Q: The target is a GreA/GreB family elongation factor from Marinobacterium.

Target sequence: MDKQPLITQIIDQLQQQLDEALQAAEEAHLNATNSESIAETQYDTIGLENAYLAHGQSMRSEGLIRAISRYQNLPLRAFEEDDEIAVGALVTLESEQGEQCRFLIGPEAGGLVLMLAQQPVTLITPETPAGQQLMQRQRDDEVELRRAGQLNRFIITDIA

Starting minibinder: MTLKEKIRLFLKYLLFFRKEVREAIKKNRENGDFDEEELKILKEFKKRFRSYILILIEALRKQQ

Predicted starting complex, target first:
């Protein structure tokens, strides 16, 4: 199984979010410079609102840049028959009702939706509720995951 | 834009905003534009902007 397309999609989606943060930071910068041209006595008084916005976009941008770097450097490995789920694992789950879920365990950015071979893959981290249930489990283990507000039982059918 | 170029642009905006916050804090001693709570927030932002600046400088070095 080639997992590189999943990593590429994660980085692309994170880059798009970084572009949004850049645009917001640019708008705050323009607003601050426009206020400078209007008033004489306040000498570029940055509004508290603009400082809040700039702080939020800086925090988001730092997190995104860190996340992109971690995925750029994430080693992709094959998982053998008896290996435990760890960061980098692509996990396939099947419920008694026939519902199939696929998760990629990543170091950052839980919640992104990815596609591999026309099937959805949800990005989760060890710290998410699903990740906490999956880490260190093996093929054929049973786990309980909350889906649409209901606790459902799944069997781990594959780890790649 | 490349990731390196995006980081440089963020650094430009952070340097600008940190300078503006520093000047606003300095001028508050004369003008009283900000109450005590607002001043605490601005001082915290000044510290956080410096931290982000240092992190972004390191990220730039890693993109080479």
């Amino acid at each position: 199984m080639d997992k590189q397309p999943l990593i590429t999609q994660i980085i692309d989606q994170l880059q798009q979010q970084l572009d949004e943060a850049l645009q917001a930071a640019e708008e705050a910068h323009l607003n601050a410079t426009n206020s400078e041209s209007i008033a004489e006595t306040q000498y570029d008084t940055i509004g508290l609102e603009n400082a809040y916005l700039a702080h939020g976009q800086s925090m988001r941008s730092e997190g995104l840049i860190r996340a992109i770097s971690r995925y750029q450097n994430l080693p992709l490995r094959a998982f053998e028959e008896d290996d435990e789920i760890a960061v980098g694992a692509l996990v396939t789950l099947e419920s008694e009702q026939g519902e199939q879920c696929r998760f990629l365990i990543g170091p950052e950015a839980g919640g992104l939706v990815l596609m591999l071979a026309q099937q959805p893959v949800t990005l989760i981290t060890p710290e998410t509720p699903a990740g906490q249930q999956l880490m260190q489990r093996q093929r054929d283990d049973e786990v309980e995951l909350r889906r649409a507000g209901q606790l459902n039982r799944f069997i781990i059918t594959d780890i790649a | 834009m490349t990731l390196k170029e995006k980081i440089r642009l963020f650094l430009k905006y952070l340097l600008f905003f940190r300078k503006e916050v520093r000047e606003a804090i300095k001028k508050n001693r004369e003008n009283g534009d900000f109450d005590e709570e607002e001043l605490k927030i601005l001082k915290e932002f000044k510290k956080r902007f410096r931290s982000y600046i240092l992190i972004l400088i390191e990220a730039l070095r890693k993109q080479q």

A: All structures and effects on binding here are a model's predictions, presumably reasonable but not measured.

Q: With the starting binder as the reference, what do Phe45→Tyr and Phe49→Val do?

A: The variant ranks lower. In the reference, these rings on the binder's second helix cover the target's Ala51, Tyr52, Ala54 and His55. The variant has no reliable placement, so its contacts are unknown.

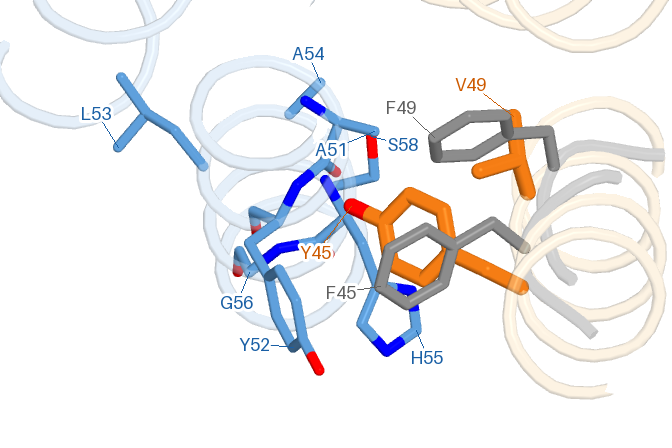
Phe45→Tyr and Phe49→Val overlaid on the reference pose near target Ala51, Tyr52, Ala54 and His55, with old side chains gray, new ones orange and target residues blue. Throughout, dashed lines are the polar contacts of just the one model drawn; the text goes by what most predictions agree on, which may be fewer bonds.

Q: What about Arg48→Asn with Leu56→Asn?

A: This pair ranks lower too. Binder Arg48 originally rests against target His55, while binder Leu56 only grazes target Ile65. Asparagine might weaken the helix, but there is no dependable pose to inspect.

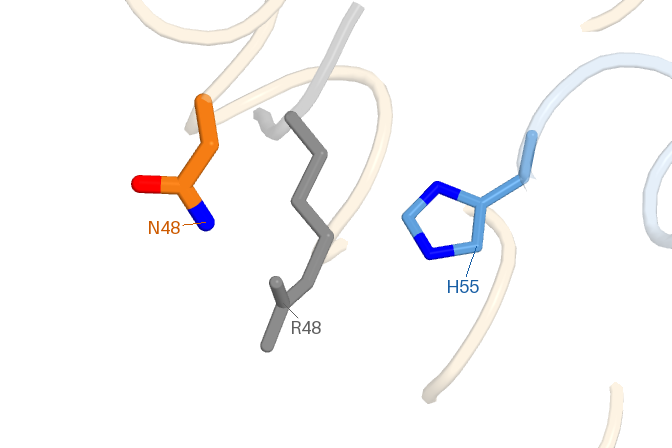
Arg48→Asn overlaid on the reference pose beside target His55.

Q: And Lys6→Met with Arg48→Tyr?

A: The ranking hardly moves. Lys6, on the binder's first helix, hydrogen-bonds to target Gln15 and forms a salt bridge with target Asp19. Methionine can do neither, and the uncertain pose leaves the tie unexplained.

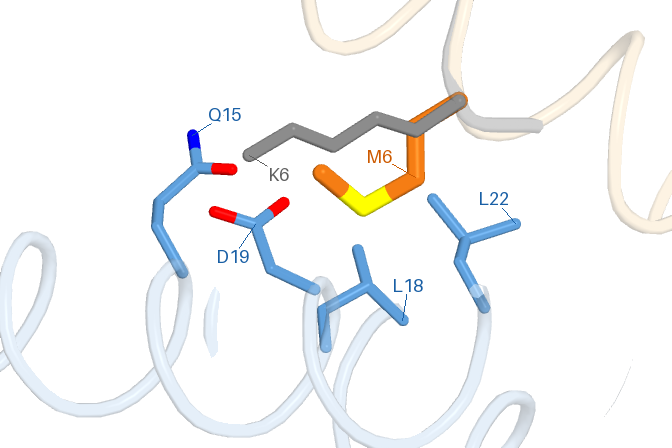
Lys6→Met overlaid on the reference pose near target Gln15, Leu18, Asp19 and Leu22.

Q: How do Leu42→Phe and Phe45→Asn fare?

A: They rank about level with the reference. The original side chains meet the target's Leu48 and its Ala51, Tyr52 and His55 patch, respectively. Where their replacements sit is unclear.

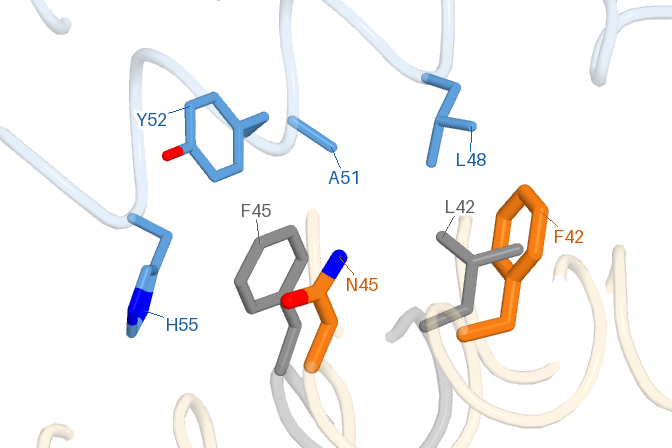
Phe45→Asn and Leu42→Phe with target Leu48, Ala51, Tyr52 and His55.

Q: What happens with Phe49→Ile and Ala59→Val?

A: The design ranks lower. Binder Phe49 lies against target Ala54 and His55, and binder Ala59 just brushes target Ile65. Both replacements branch near the backbone, which may suit a helix poorly, though no trustworthy pose emerges.

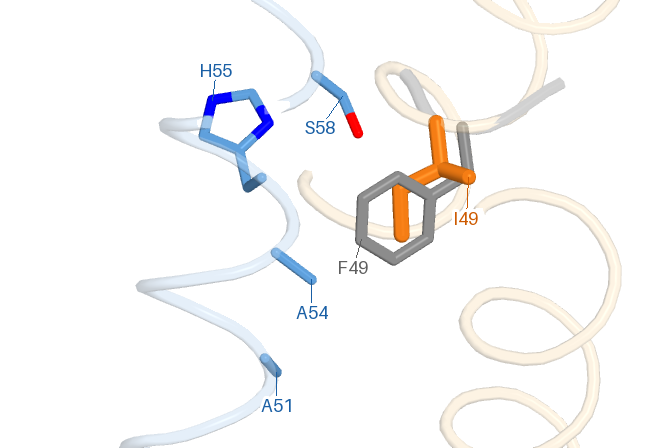
Phe49→Ile overlaid on the reference pose near target Ala54 and His55.

Q: And Tyr13→Gln with Tyr52→Asn on the binder?

A: That combination ranks lower. Binder Tyr13 covers target Ala25, Glu26 and His29, while binder Tyr52 spans target His55, Ser58, Met59 and Glu62. Smaller amides plausibly give up this broad packing, but the variant cannot be placed with confidence.

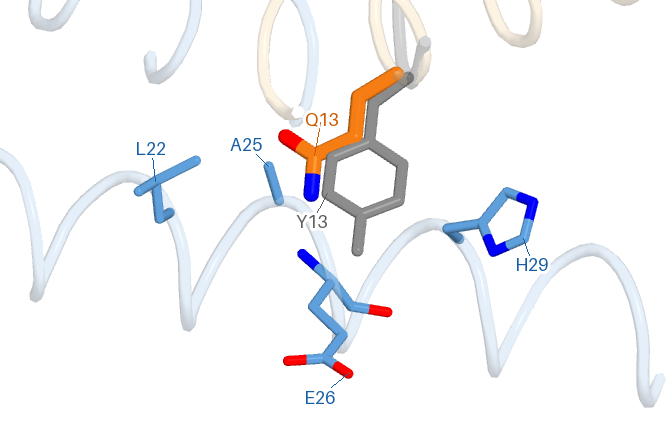
Tyr13→Gln overlaid on the reference pose near target Ala25, Glu26 and His29.

Q: What does Lys6→Phe do?

A: It ranks about the same. The binder adopts a different pose, in which phenylalanine finds no lasting contact to replace lysine's bonds to target Gln15 and Asp19.

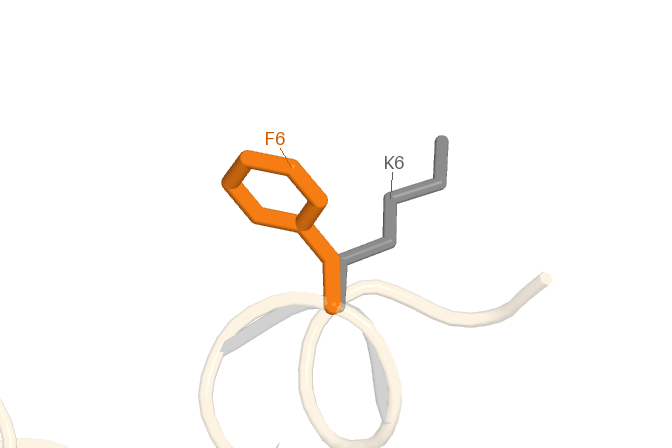
Lys6→Phe, with the old binder overlaid on the new pose.

Q: How about Glu20→Ala with Arg48→Val?

A: The rank is essentially unchanged. The old side chains touch target Ile46 and His55, respectively. Here the binder sits differently, and neither new residue consistently reaches the target.

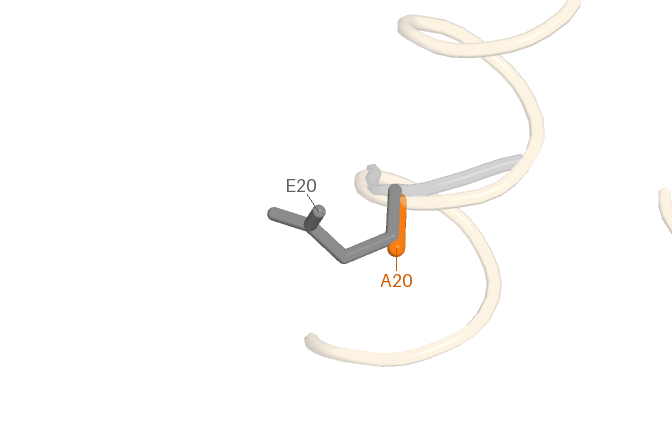
Glu20→Ala, with the old binder overlaid on the new pose.

Q: And Lys6→Met alone?

A: It roughly ties with the reference. The pose changes, and methionine keeps none of lysine's contacts. These shifts suggest that the starting pose is loosely defined.

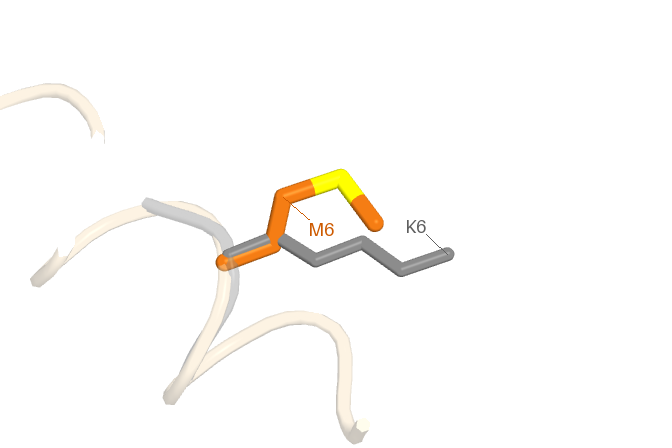
Lys6→Met, with the old binder overlaid on the new pose.

Q: What comes of Ile55→Arg?

A: It ranks lower. Binder Ile55 leans on target Glu62, so a salt bridge might seem possible, but no credible pose supports one. A nearby opposite charge does not guarantee a gain.

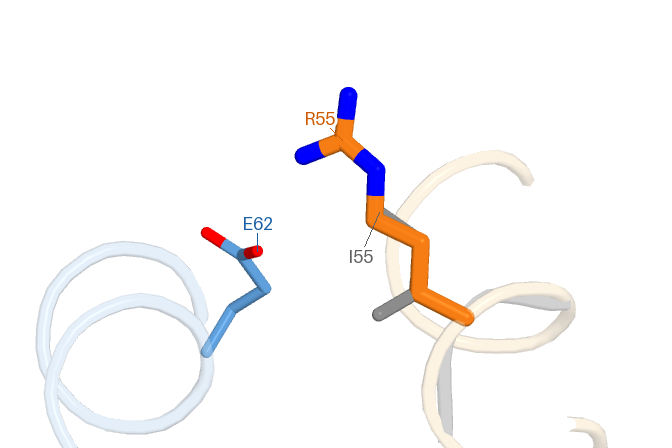
Ile55→Arg overlaid on the reference pose beside target Glu62.

Q: What about Glu20→Tyr with Phe45→Met?

A: This variant ranks far higher and replaces the starting design as the reference. Binder Glu20 touches only target Ile46, whereas tyrosine lies against target Tyr43, Gly47 and Leu48 and hydrogen-bonds to the backbone of target Gln42. Binder Met45 still meets target Ala51 and Tyr52, and binder Tyr13 gains a hydrogen bond to target Glu26. A ring at position 20 probably suits that largely nonpolar patch better than a carboxylate, but the two mutations' effects cannot be separated.

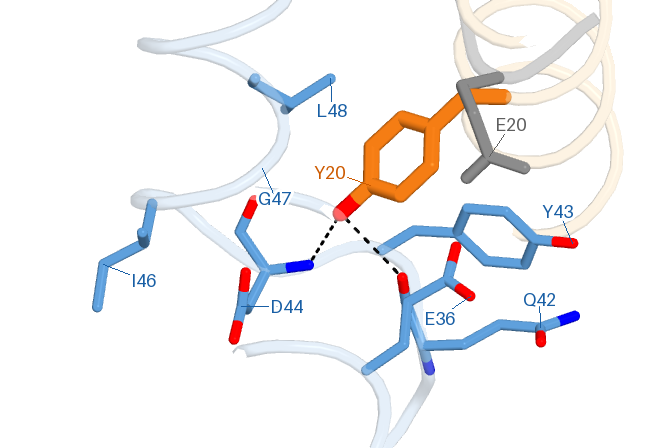
Glu20→Tyr with target Gln42, Tyr43, Ile46, Gly47 and Leu48.

Q: How do Lys6→His and Tyr13→Ala compare?

A: They rank far lower, with no reliable pose. Alanine cannot reproduce tyrosine's packing along target Leu22, Ala25 and His29 or its bond to target Glu26. Histidine, shorter and mostly neutral, is a poorer partner for target Asp19. Either loss could matter.

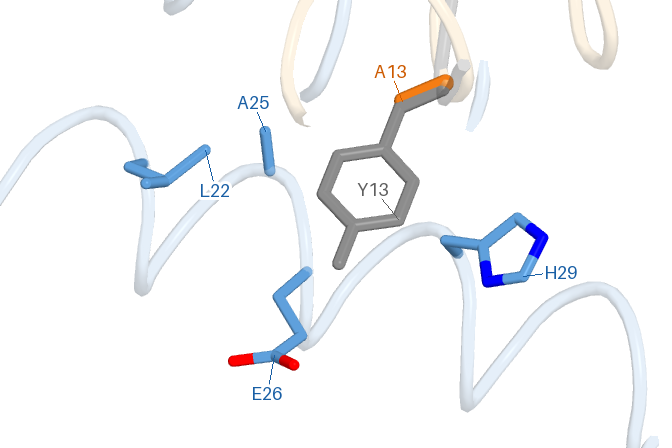
Tyr13→Ala overlaid on the reference pose near target Leu22, Ala25, Glu26 and His29.

Q: And Leu3→Phe with Lys27→Arg?

A: The pair ranks higher, and both mutations carry forward. Leu3, early in the binder's first helix, meets only target Ile68, while phenylalanine also reaches target Gln15, Leu18, Ile65 and Gln72. Binder residue 27 touches target Tyr43 either way. The larger ring may fill spare room, although arginine could also contribute.

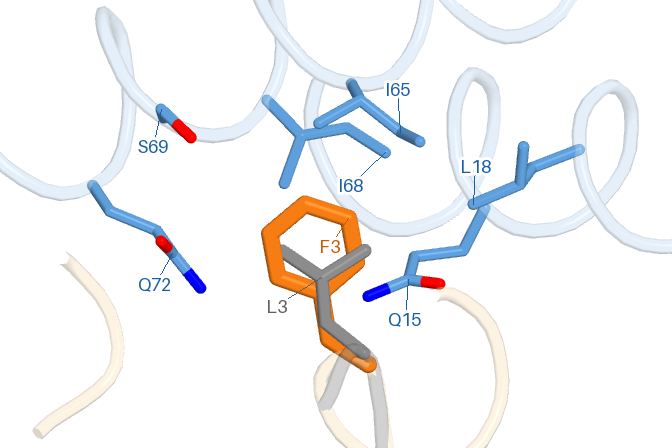
Leu3→Phe with target Gln15, Leu18, Ile65, Ile68 and Gln72.

Q: What does Arg48→Ser do?

A: It ranks higher and becomes the reference. Serine keeps arginine's contact with target His55 and adds a hydrogen bond to it. Its short hydroxyl seems well placed for that ring. Polarity alone may not suffice, since asparagine here ranks lower, albeit with another mutation in the starting design.

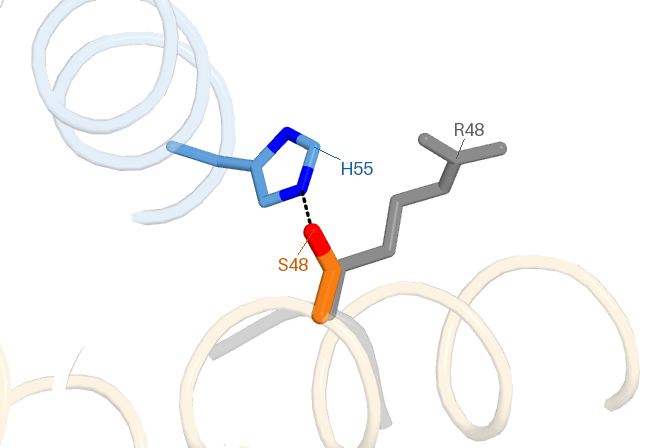
Arg48→Ser beside target His55.

Q: How about Phe10→His with Ala59→Arg?

A: Together they rank lower. Compared with binder Phe10, histidine loses target Leu18, Ala21, Ala25 and Gln57 and picks up target Ser58 and Ile65. Binder Tyr13 also loses its hydrogen bond. Binder Arg59 gains a salt bridge with target Glu62, which apparently does not make up for the lost nonpolar packing.

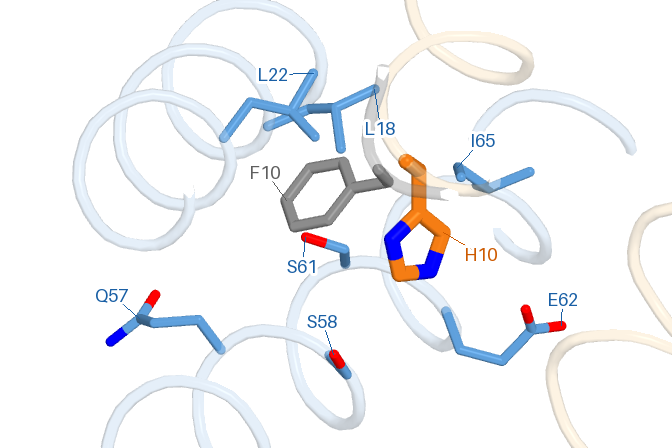
Phe10→His with target Leu18, Leu22, Ser58, Ser61 and Ile65.

Q: And the binder's Tyr52→Gln with Ala59→Arg?

A: This also ranks lower. Glutamine hydrogen-bonds to target Ser58 but gives up the ring's contacts with target Met59 and Glu62, while arginine lies against target Ile65 and Arg66. Lost packing may be responsible, but so may Ala59→Arg, which the previous variant shares.

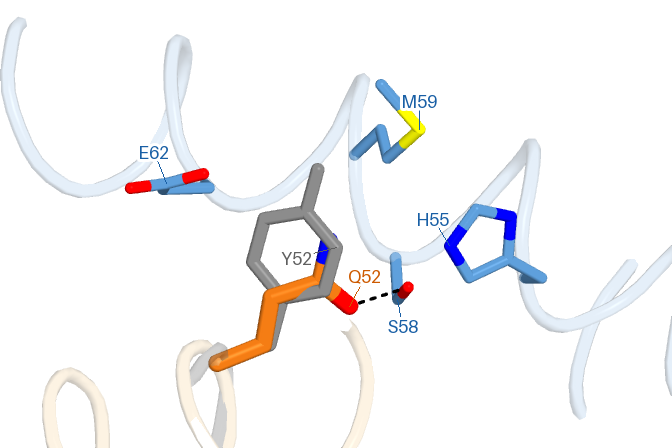
Tyr52→Gln with target His55, Ser58, Met59 and Glu62.

Q: What happens with Lys6→Arg?

A: The variant ranks far lower. Arginine keeps the salt bridge with target Asp19 and the packing against target Leu18 and Leu22, but loses the hydrogen bond to target Gln15. Binder Phe3 also parts from that glutamine, and binder Tyr13 loses its bond to target Glu26. In this reference, lysine's shape seems to matter beyond its charge.

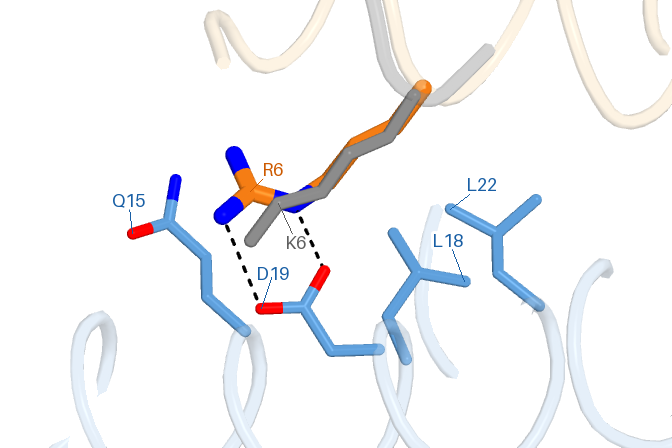
Lys6→Arg with target Gln15, Leu18, Asp19 and Leu22.

Q: Which design is best overall?

A: The one carrying Leu3→Phe, Glu20→Tyr, Lys27→Arg, Phe45→Met and Arg48→Ser. It ranks far higher than the start, and its interface is predicted with confidence.

Final sequence: MTFKEKIRLFLKYLLFFRKYVREAIKRNRENGDFDEEELKILKEMKKSFRSYILILIEALRKQQ

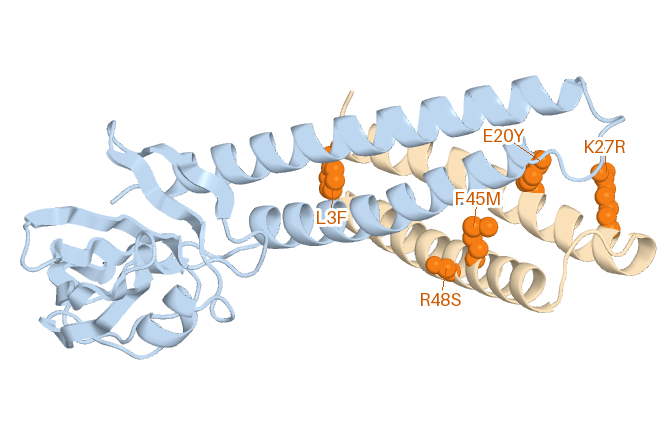
The final complex, with the target pale blue, the binder pale orange and the mutated side chains as orange spheres.

Q: What does this target want from a binder?

A: The predictions favor a row of aromatic side chains along the binder's first helix. Binder Phe3 spans target Leu18, Ile65 and Ile68, and binder Phe10 covers target Leu18, Ala21, Leu22 and Ala25. Binder Tyr13, Phe16 and Phe17 gather around target His29, and binder Tyr20 rests on target Gly47 and Leu48, though its backbone hydrogen bond is absent from the final model.

On the second helix, they favor binder Met45 against target Ala51, Tyr52 and His55, binder Phe49 at that same histidine, and binder Tyr52 and Ile55 near target Glu62. Many of these preferences rest on paired mutations, and positions 16 and 17 are untested.

Single mutations give firmer support to two polar choices: lysine at binder position 6, reaching target Gln15 and Asp19, and serine at binder position 48, bonding to target His55. The predictions disfavor arginine at binder positions 6 and 55, along with variants that trade the rings at 10, 13, 49 or 52 for smaller or more polar side chains.